Q: What surface does this nanobody cover on its target, a bacterial DUF2750 domain-containing protein?

Target: MTNRKKEINSILSLKIEEIYLLSIKRIAEYEEVWILDDDGILTYGDEEQIYFPIWPEKIFAELNAINEWEAAQPYSIPLEEFLLDFIPNLIENNYFLSVFPRENAENFIVHPKDFARDINEYIDEYFGESYELTYL

Starting nanobody: EVQLVESGGGLVKPGGSLRLSCAASGFAFRLYSMFWFRQAPGKEREFVSAINWRGNTDYADSVKGRFTISRDNAKNSLYLQMNSLRAEDTAVYYCVTKDSFLPSNDYYWGQGTLVTVSS

Predicted starting complex, target first:
Amino acid sequence: MTNRKKEINSILSLKIEEIYLLSIKRIAEYEEVWILDDDGILTYGDEEQIYFPIWPEKIFAELNAINEWEAAQPYSIPLEEFLLDFIPNLIENNYFLSVFPRENAENFIVHPKDFARDINEYIDEYFGESYELTYL
Amino acid sequence: EVQLVESGGGLVKPGGSLRLSCAASGFAFRLYSMFWFRQAPGKEREFVSAINWRGNTDYADSVKGRFTISRDNAKNSLYLQMNSLRAEDTAVYYCVTKDSFLPSNDYYWGQGTLVTVSS
Repeated sequence: MTNRKKEINSILSLKIEEIYLLSIKRIAEYEEVWILDDDGILTYGDEEQIYFPIWPEKIFAELNAINEWEAAQPYSIPLEEFLLDFIPNLIENNYFLSVFPRENAENFIVHPKDFARDINEYIDEYFGESYELTYL
Repeated sequence: EVQLVESGGGLVKPGGSLRLSCAASGFAFRLYSMFWFRQAPGKEREFVSAINWRGNTDYADSVKGRFTISRDNAKNSLYLQMNSLRAEDTAVYYCVTKDSFLPSNDYYWGQGTLVTVSS
């Protein structure tokens, strides 16, 4: 098993709160969010709640392109565009984020406003700046 | 409840231009692929143009070079600029979106707007 493969397996084994914190860190550092696309950005849920899945890195999105999502392709959204363009649209339409969904693990569900706040707080603390977000 | 409302149809002479609009609501427009379809009298519905969430476009061969699809994500609106119109472009034009929500995978259609190209 390669060092990269060991790292991936270690990350996939993290507890749900650790996965979220790692996701905040890597999304803020890489300045991008990964999604799955199959002629439209894939979402899931039921008639009560729609969940928008995101990942901090391409490989983790690719690992979820299975079963009903087998044909999906990973794409990245620049973090600024995600926060300024996508998040407001998700809020308006009552979507929740599903951060780093994994096979055989509980999903971390967070409101888009709370995710955006957590990202901005991380960026402010570690880089000394933040995005101006009108919806916070 | 997905709603797609087309406008901008009308009567135009051959060689003329029209711009169709579609106002979308009830879903997160930013995430969706959007389509124009049309149906001429006595014919099947046919694909006209598509635009995905990244802005990539596709066109039926019969309209390439004459029609331009675009979207305005801030206004949740889809457009079709139709130039060099011909009699065979006469049809009801439909705004369409594809649901990429699992477990559903349905298409949603607007009511349509009539375009008549006649001398």

A: It covers the target's strands and loops from I35 to F52, nearby E68, W69 and Y75, and a mostly helical stretch from D85 to Y95. Numbering runs sequentially along each chain, without an antibody scheme. All structures and binding effects here are computed, not measured. Each round mutates the incumbent, the best design so far.

Q: What does L102→G do in CDR3?

A: It is expected to leave affinity about the same, so the starting design stays. Leucine rests against target E68 and W69 and forms a backbone hydrogen bond with T43. Glycine only grazes T43, and neighbouring binder residues lose some packing, yet the design appears to tolerate these losses.

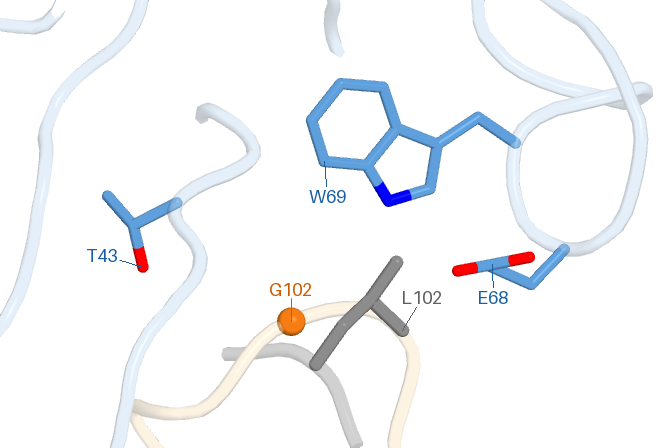
L102→G near target T43, E68 and W69, with the old side chain gray, the new one orange and target residues blue. Here and below, any dashes link polar atoms that lie close in one sampled model; only those that persist from model to model count as bonds in the text.

Q: And F29→R in CDR1?

A: A large reduction in affinity is expected, and the mutation is dropped. Phenylalanine hardly reaches target N89, and the variant cannot be placed reliably, so contacts do not explain this. The ring may support the shape of CDR1 from within.

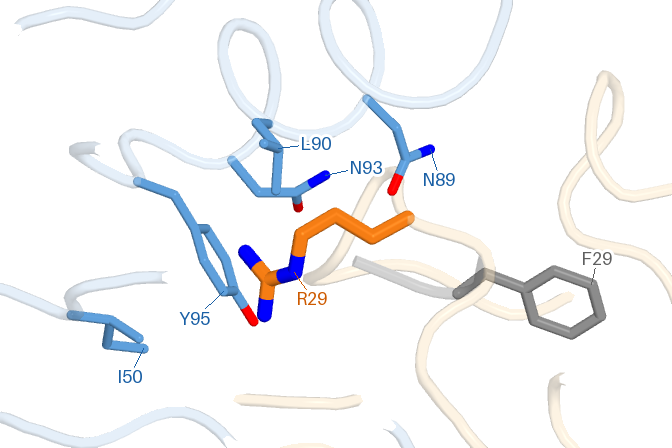
F29→R laid onto the earlier pose, near target N89, L90, N93 and Y95.

Q: How does R54→E fare in CDR2?

A: It is expected to reduce affinity, so arginine stays. Arginine lies against target Y75 and hydrogen-bonds to it, while the variant's placement is uncertain. A negative charge may be unwelcome so close to target D37.

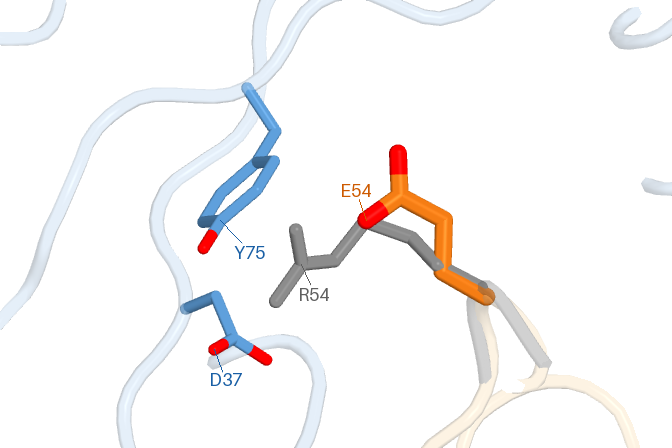
R54→E beside target D37 and Y75.

Q: What about L31→F in CDR1?

A: This is expected to enhance affinity, and the variant becomes the incumbent. Leucine sits in a hydrophobic pocket of target I41, F52, F86, L90 and Y95, with a backbone hydrogen bond to I41. Phenylalanine keeps all of that and also reaches N89, probably filling the pocket more fully.

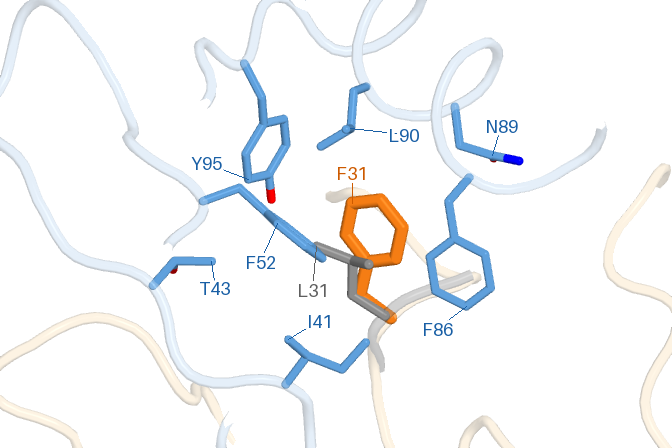
L31→F among target I41, F52, F86, N89, L90 and Y95.

Q: What comes of F31→E + Y32→L, both in CDR1?

A: The pair is expected to reduce affinity and is set aside. Glutamate keeps the backbone bond but loses target N89, L90 and Y95. Position 32 still brushes target G40 but no longer Y95, and binder A28 loses target N93. Charge in a hydrophobic pocket is a plausible cause, though neither mutation is isolated.

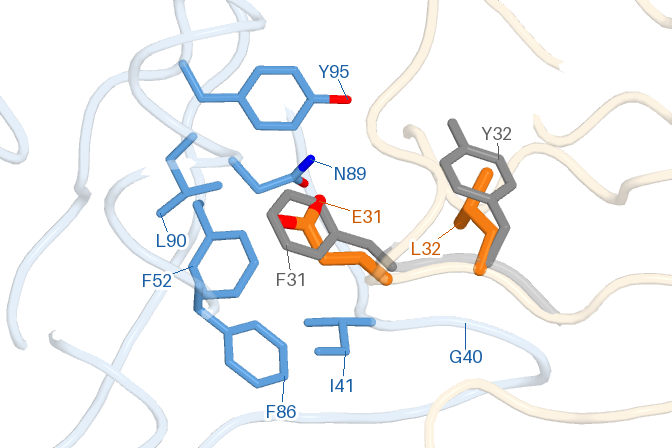
F31→E + Y32→L with target G40, I41, F52, F86 and Y95.

Q: And S100→A + L102→E in CDR3?

A: Reduced affinity is expected, so the incumbent holds. Beforehand, both positions make backbone bonds to target T43, with serine against G40 and L42 and leucine against Y44, E68 and W69. The variant docks differently: alanine skims target L21, and glutamate forms a salt bridge with target K25. That bridge apparently cannot replace the original arrangement.

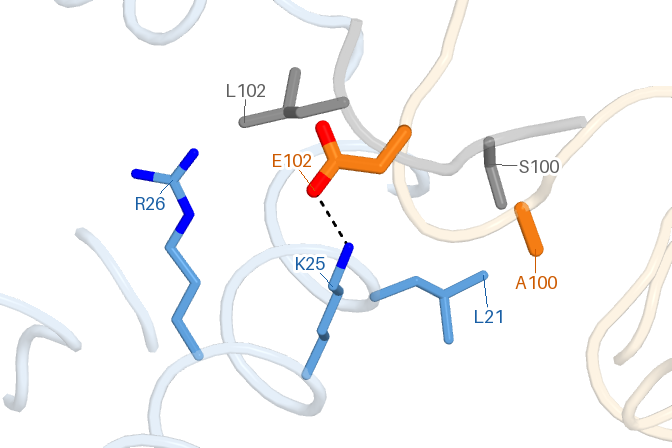
S100→A + L102→E near target L21, K25 and R26, with the old binder laid onto the new pose.

Q: What happens with L102→K?

A: Predicted affinity hardly moves, and leucine is retained. Lysine preserves the backbone bond to target T43 and the packing against E68 and W69, but loses Y44. Elsewhere, binder K98 gains a salt bridge with target D39. Lysine's long carbon chain can presumably stand in for leucine.

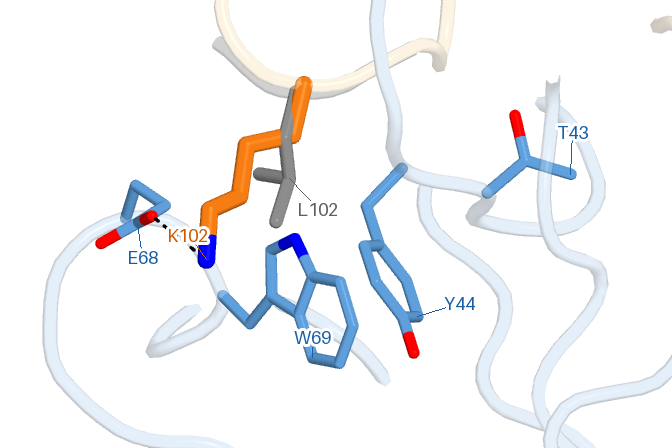
L102→K beside target T43, Y44, E68 and W69.

Q: How about its neighbour, F101→R?

A: Enhanced affinity is expected, and R101 joins F31 in the incumbent. Phenylalanine lies along target T43, Y44, G45 and I50. Arginine keeps only I50 in this model, while binder F35 gains contact with target D39. These contacts do not readily explain the gain, although a positive charge may suit the nearby target acids D46 and E47.

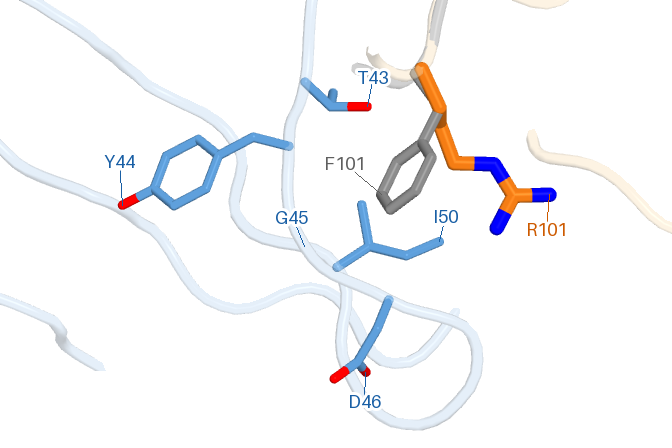
F101→R alongside target T43, Y44, G45, D46 and I50.

Q: What does W53→H do in CDR2?

A: It is expected to reduce affinity sharply, so tryptophan stays. Tryptophan spans target I35, G40, I41, Y75, I77 and F86 and hydrogen-bonds to D37. Histidine retains that bond but covers only I41 and Y75, and binder R30 loses packing against target D85. The broad hydrophobic contact seems to matter beyond the hydrogen bond.

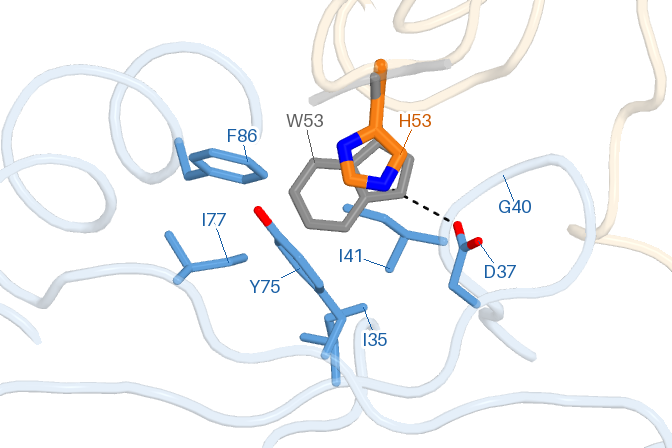
W53→H among target I35, D37, I41, Y75, I77 and F86.

Q: And S100→V in CDR3?

A: No appreciable change in affinity is expected, and serine remains. Both side chains rest on target G40 and L42. Serine's hydrogen bond to the backbone of target I41 gives way to a backbone bond with T43, suggesting that the hydroxyl is dispensable.

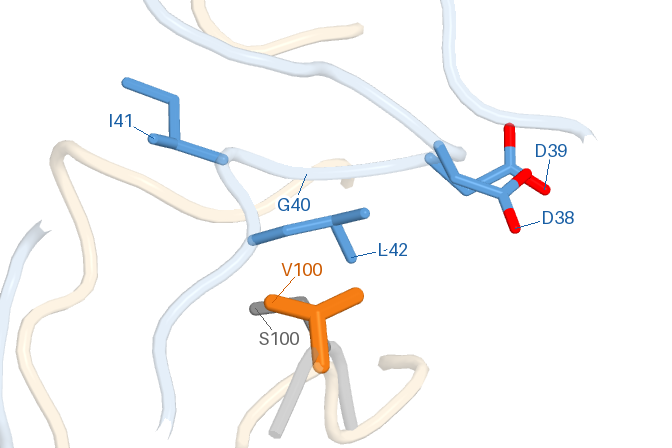
S100→V near target G40, I41 and L42.

Q: How does A28→L fare in CDR1?

A: Affinity is expected to fall steeply, so alanine is kept. Either residue touches target N93 and Y95. With leucine, however, binder R30 loses packing against target D85 and N89, and binder F31 loses target Y95, although binder S33 gains a backbone bond to target D39. The extra bulk may push CDR1 away from the helix.

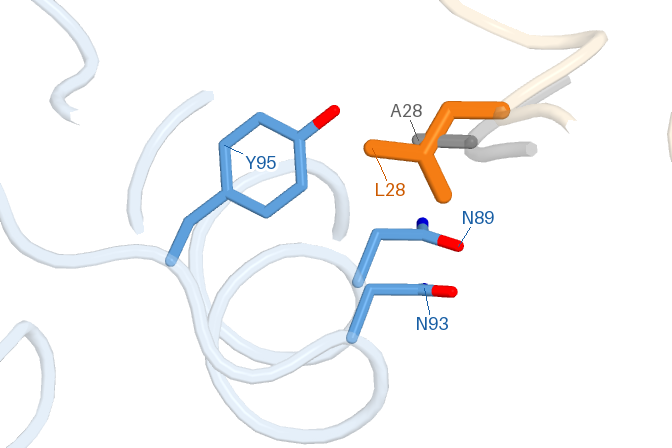
A28→L beside target N89, N93 and Y95.

Q: What about F31→W + S33→K in the same loop?

A: Together they are expected to enhance affinity, and both enter the incumbent. Tryptophan keeps phenylalanine's pocket contacts and backbone bond. Lysine adds a salt bridge to target D39, which serine merely touches. Binder N52 gains a hydrogen bond to that same aspartate, and binder W53 settles against target D37. Binder R30 gives up its salt bridge with target E81 and its packing against D85 and F86. Pocket filling and charge pairing could each help, but their shares are unknown.

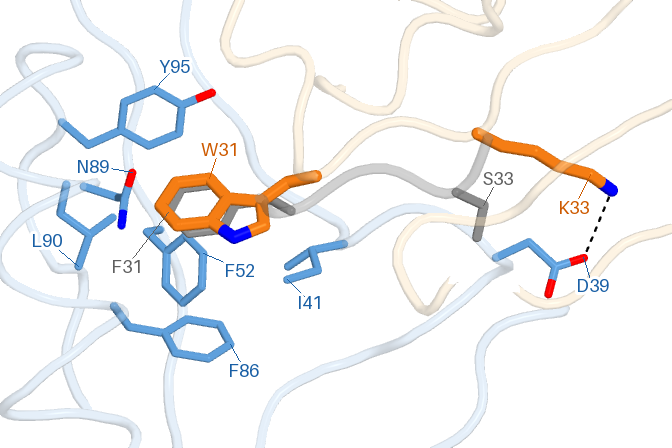
F31→W + S33→K with target D39, I41, F52, F86, L90 and Y95.

Q: What follows from R30→F + Y32→F, also in CDR1?

A: This pair is expected to reduce affinity and is not kept. Arginine makes a salt bridge with target D85 and a hydrogen bond to N89, whereas phenylalanine only leans on F86. Position 32 loses faint contacts with target D39 and G40. Binder W53 also loses target I35, and binder S100 its backbone bond to target T43. The missing polar bonds may matter, but either mutation could be responsible.

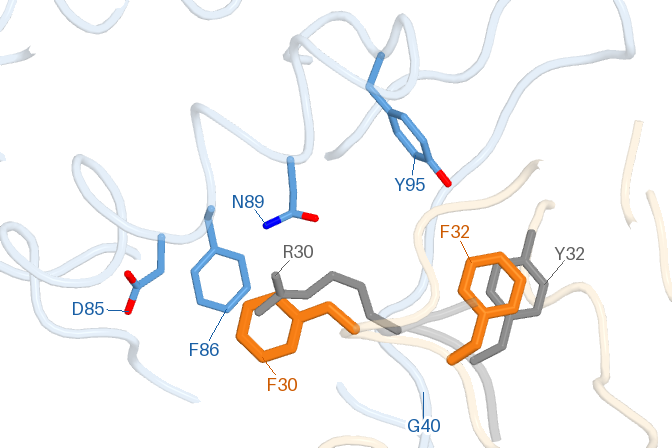
R30→F + Y32→F near target G40, D85, F86, N89 and Y95.

Q: And Y32→D on its own?

A: It is expected to reduce affinity greatly, so tyrosine stays. Tyrosine only brushes target D39, G40 and Y95, and aspartate makes no lasting contact. Meanwhile, binder R30 and W53 lose packing against target N89 and I35 respectively, and binder S100 loses its bond to target I41. Tyrosine may brace the binding loops, or target D39 may repel the new acid.

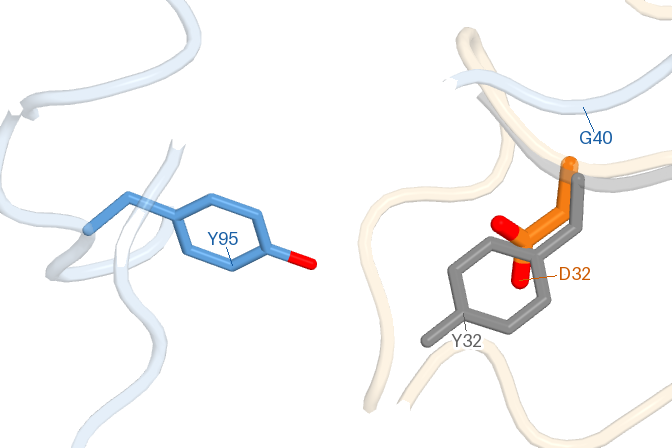
Y32→D near target G40 and Y95.

Q: What does W53→Y do in CDR2?

A: The prediction is a large loss of affinity, leaving the incumbent unchanged. Tryptophan here covers target I35, D37, D39, G40, I41, Y75 and F86, with a hydrogen bond to D37 and a backbone bond to D39. The variant has no dependable docked position. Taken with histidine, this suggests that a smaller aromatic cannot match tryptophan's fit.

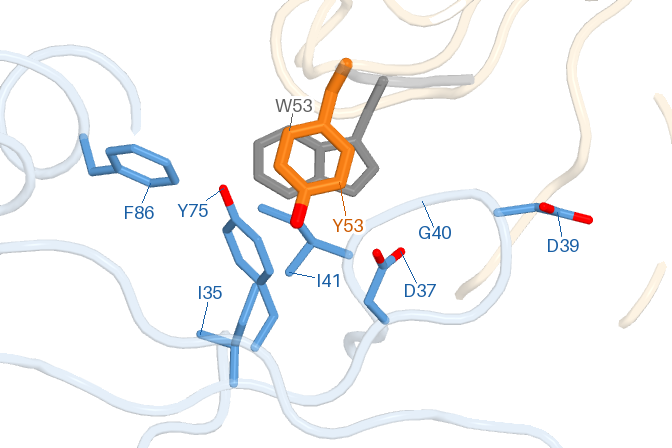
W53→Y among target I35, D37, D39, I41, Y75 and F86.

Q: How about R101→F + L102→S in CDR3?

A: Much reduced affinity is expected, and neither is adopted. In the incumbent, arginine runs along target Y44, G45, D46 and I50 and hydrogen-bonds to the D46 backbone. Leucine makes backbone bonds with target T43 and G45 and touches E68 and W69. How the variant binds is unresolved. Undoing the earlier arginine gain probably contributes, but serine's part is unknown.

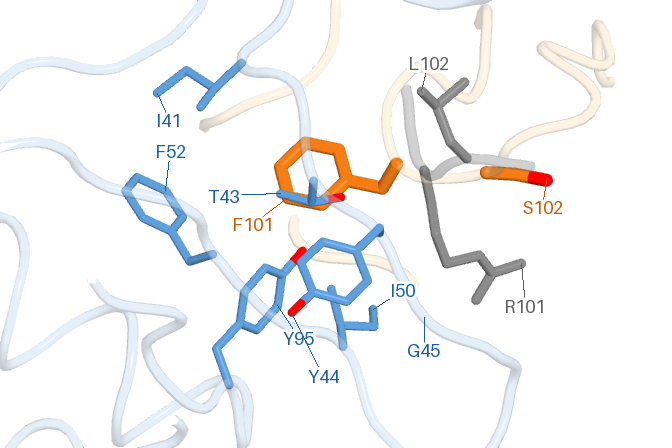
R101→F + L102→S laid onto the earlier pose, near target T43, Y44, G45 and I50.

Q: And R54→I in CDR2?

A: This is expected to reduce affinity substantially, so arginine remains. Isoleucine still touches target Y75 but cannot make the salt bridge that arginine now forms with D37. Binder N52 and W53 also lose their hydrogen bonds to target D39. As with glutamate, removing the positive charge beside this acidic patch seems costly.

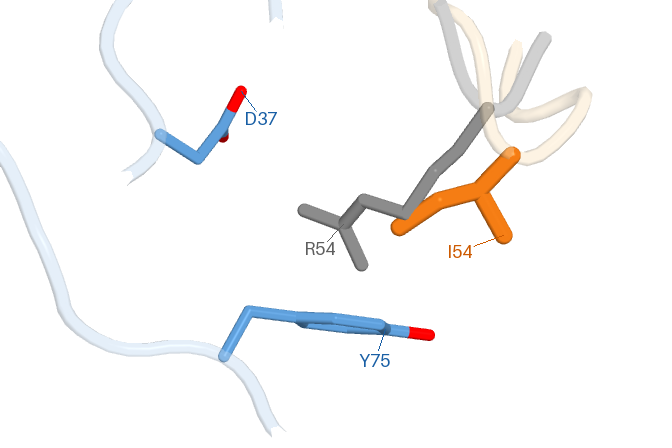
R54→I beside target D37 and Y75.

Q: Which design is best overall?

A: The incumbent carrying L31→W + S33→K + F101→R. These mutations are expected to enhance affinity greatly over the start, and the interface is modelled with confidence.

Final nanobody: EVQLVESGGGLVKPGGSLRLSCAASGFAFRWYKMFWFRQAPGKEREFVSAINWRGNTDYADSVKGRFTISRDNAKNSLYLQMNSLRAEDTAVYYCVTKDSRLPSNDYYWGQGTLVTVSS

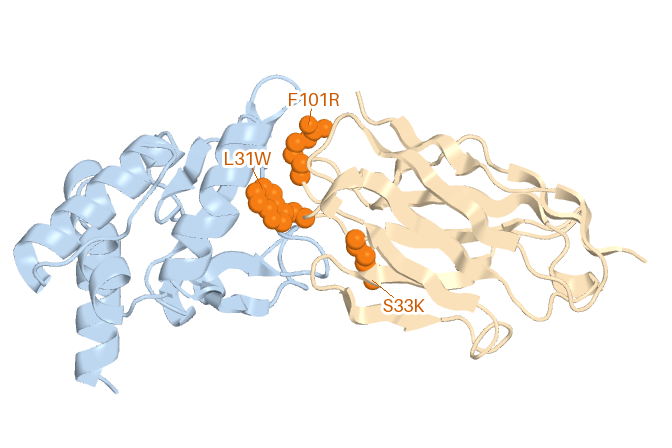
The whole final complex, with the target pale blue, the binder pale orange and side chains that differ from the start as orange spheres.

Q: So what does this target want from a binder?

A: The predictions favor a large aromatic at binder position 31, in the pocket around target I41, F52 and F86, and tryptophan at 53. They also favor positive side chains near the target's acids: binder R30 by target D85, K33 by D39, R54 by D37 and R101 by D46, though the evidence for 30 and 33 comes only from paired mutations. Binder positions 100 and 102 bond to the target's backbone and tolerate some single substitutions, but the double mutations involving them lower predicted affinity.

The models disfavor bulk at binder position 28, smaller rings at 53, loss of arginine at 54 and probably an acid at 31. They also favor keeping binder F29 and Y32, which scarcely meet the target but may hold the loops in shape.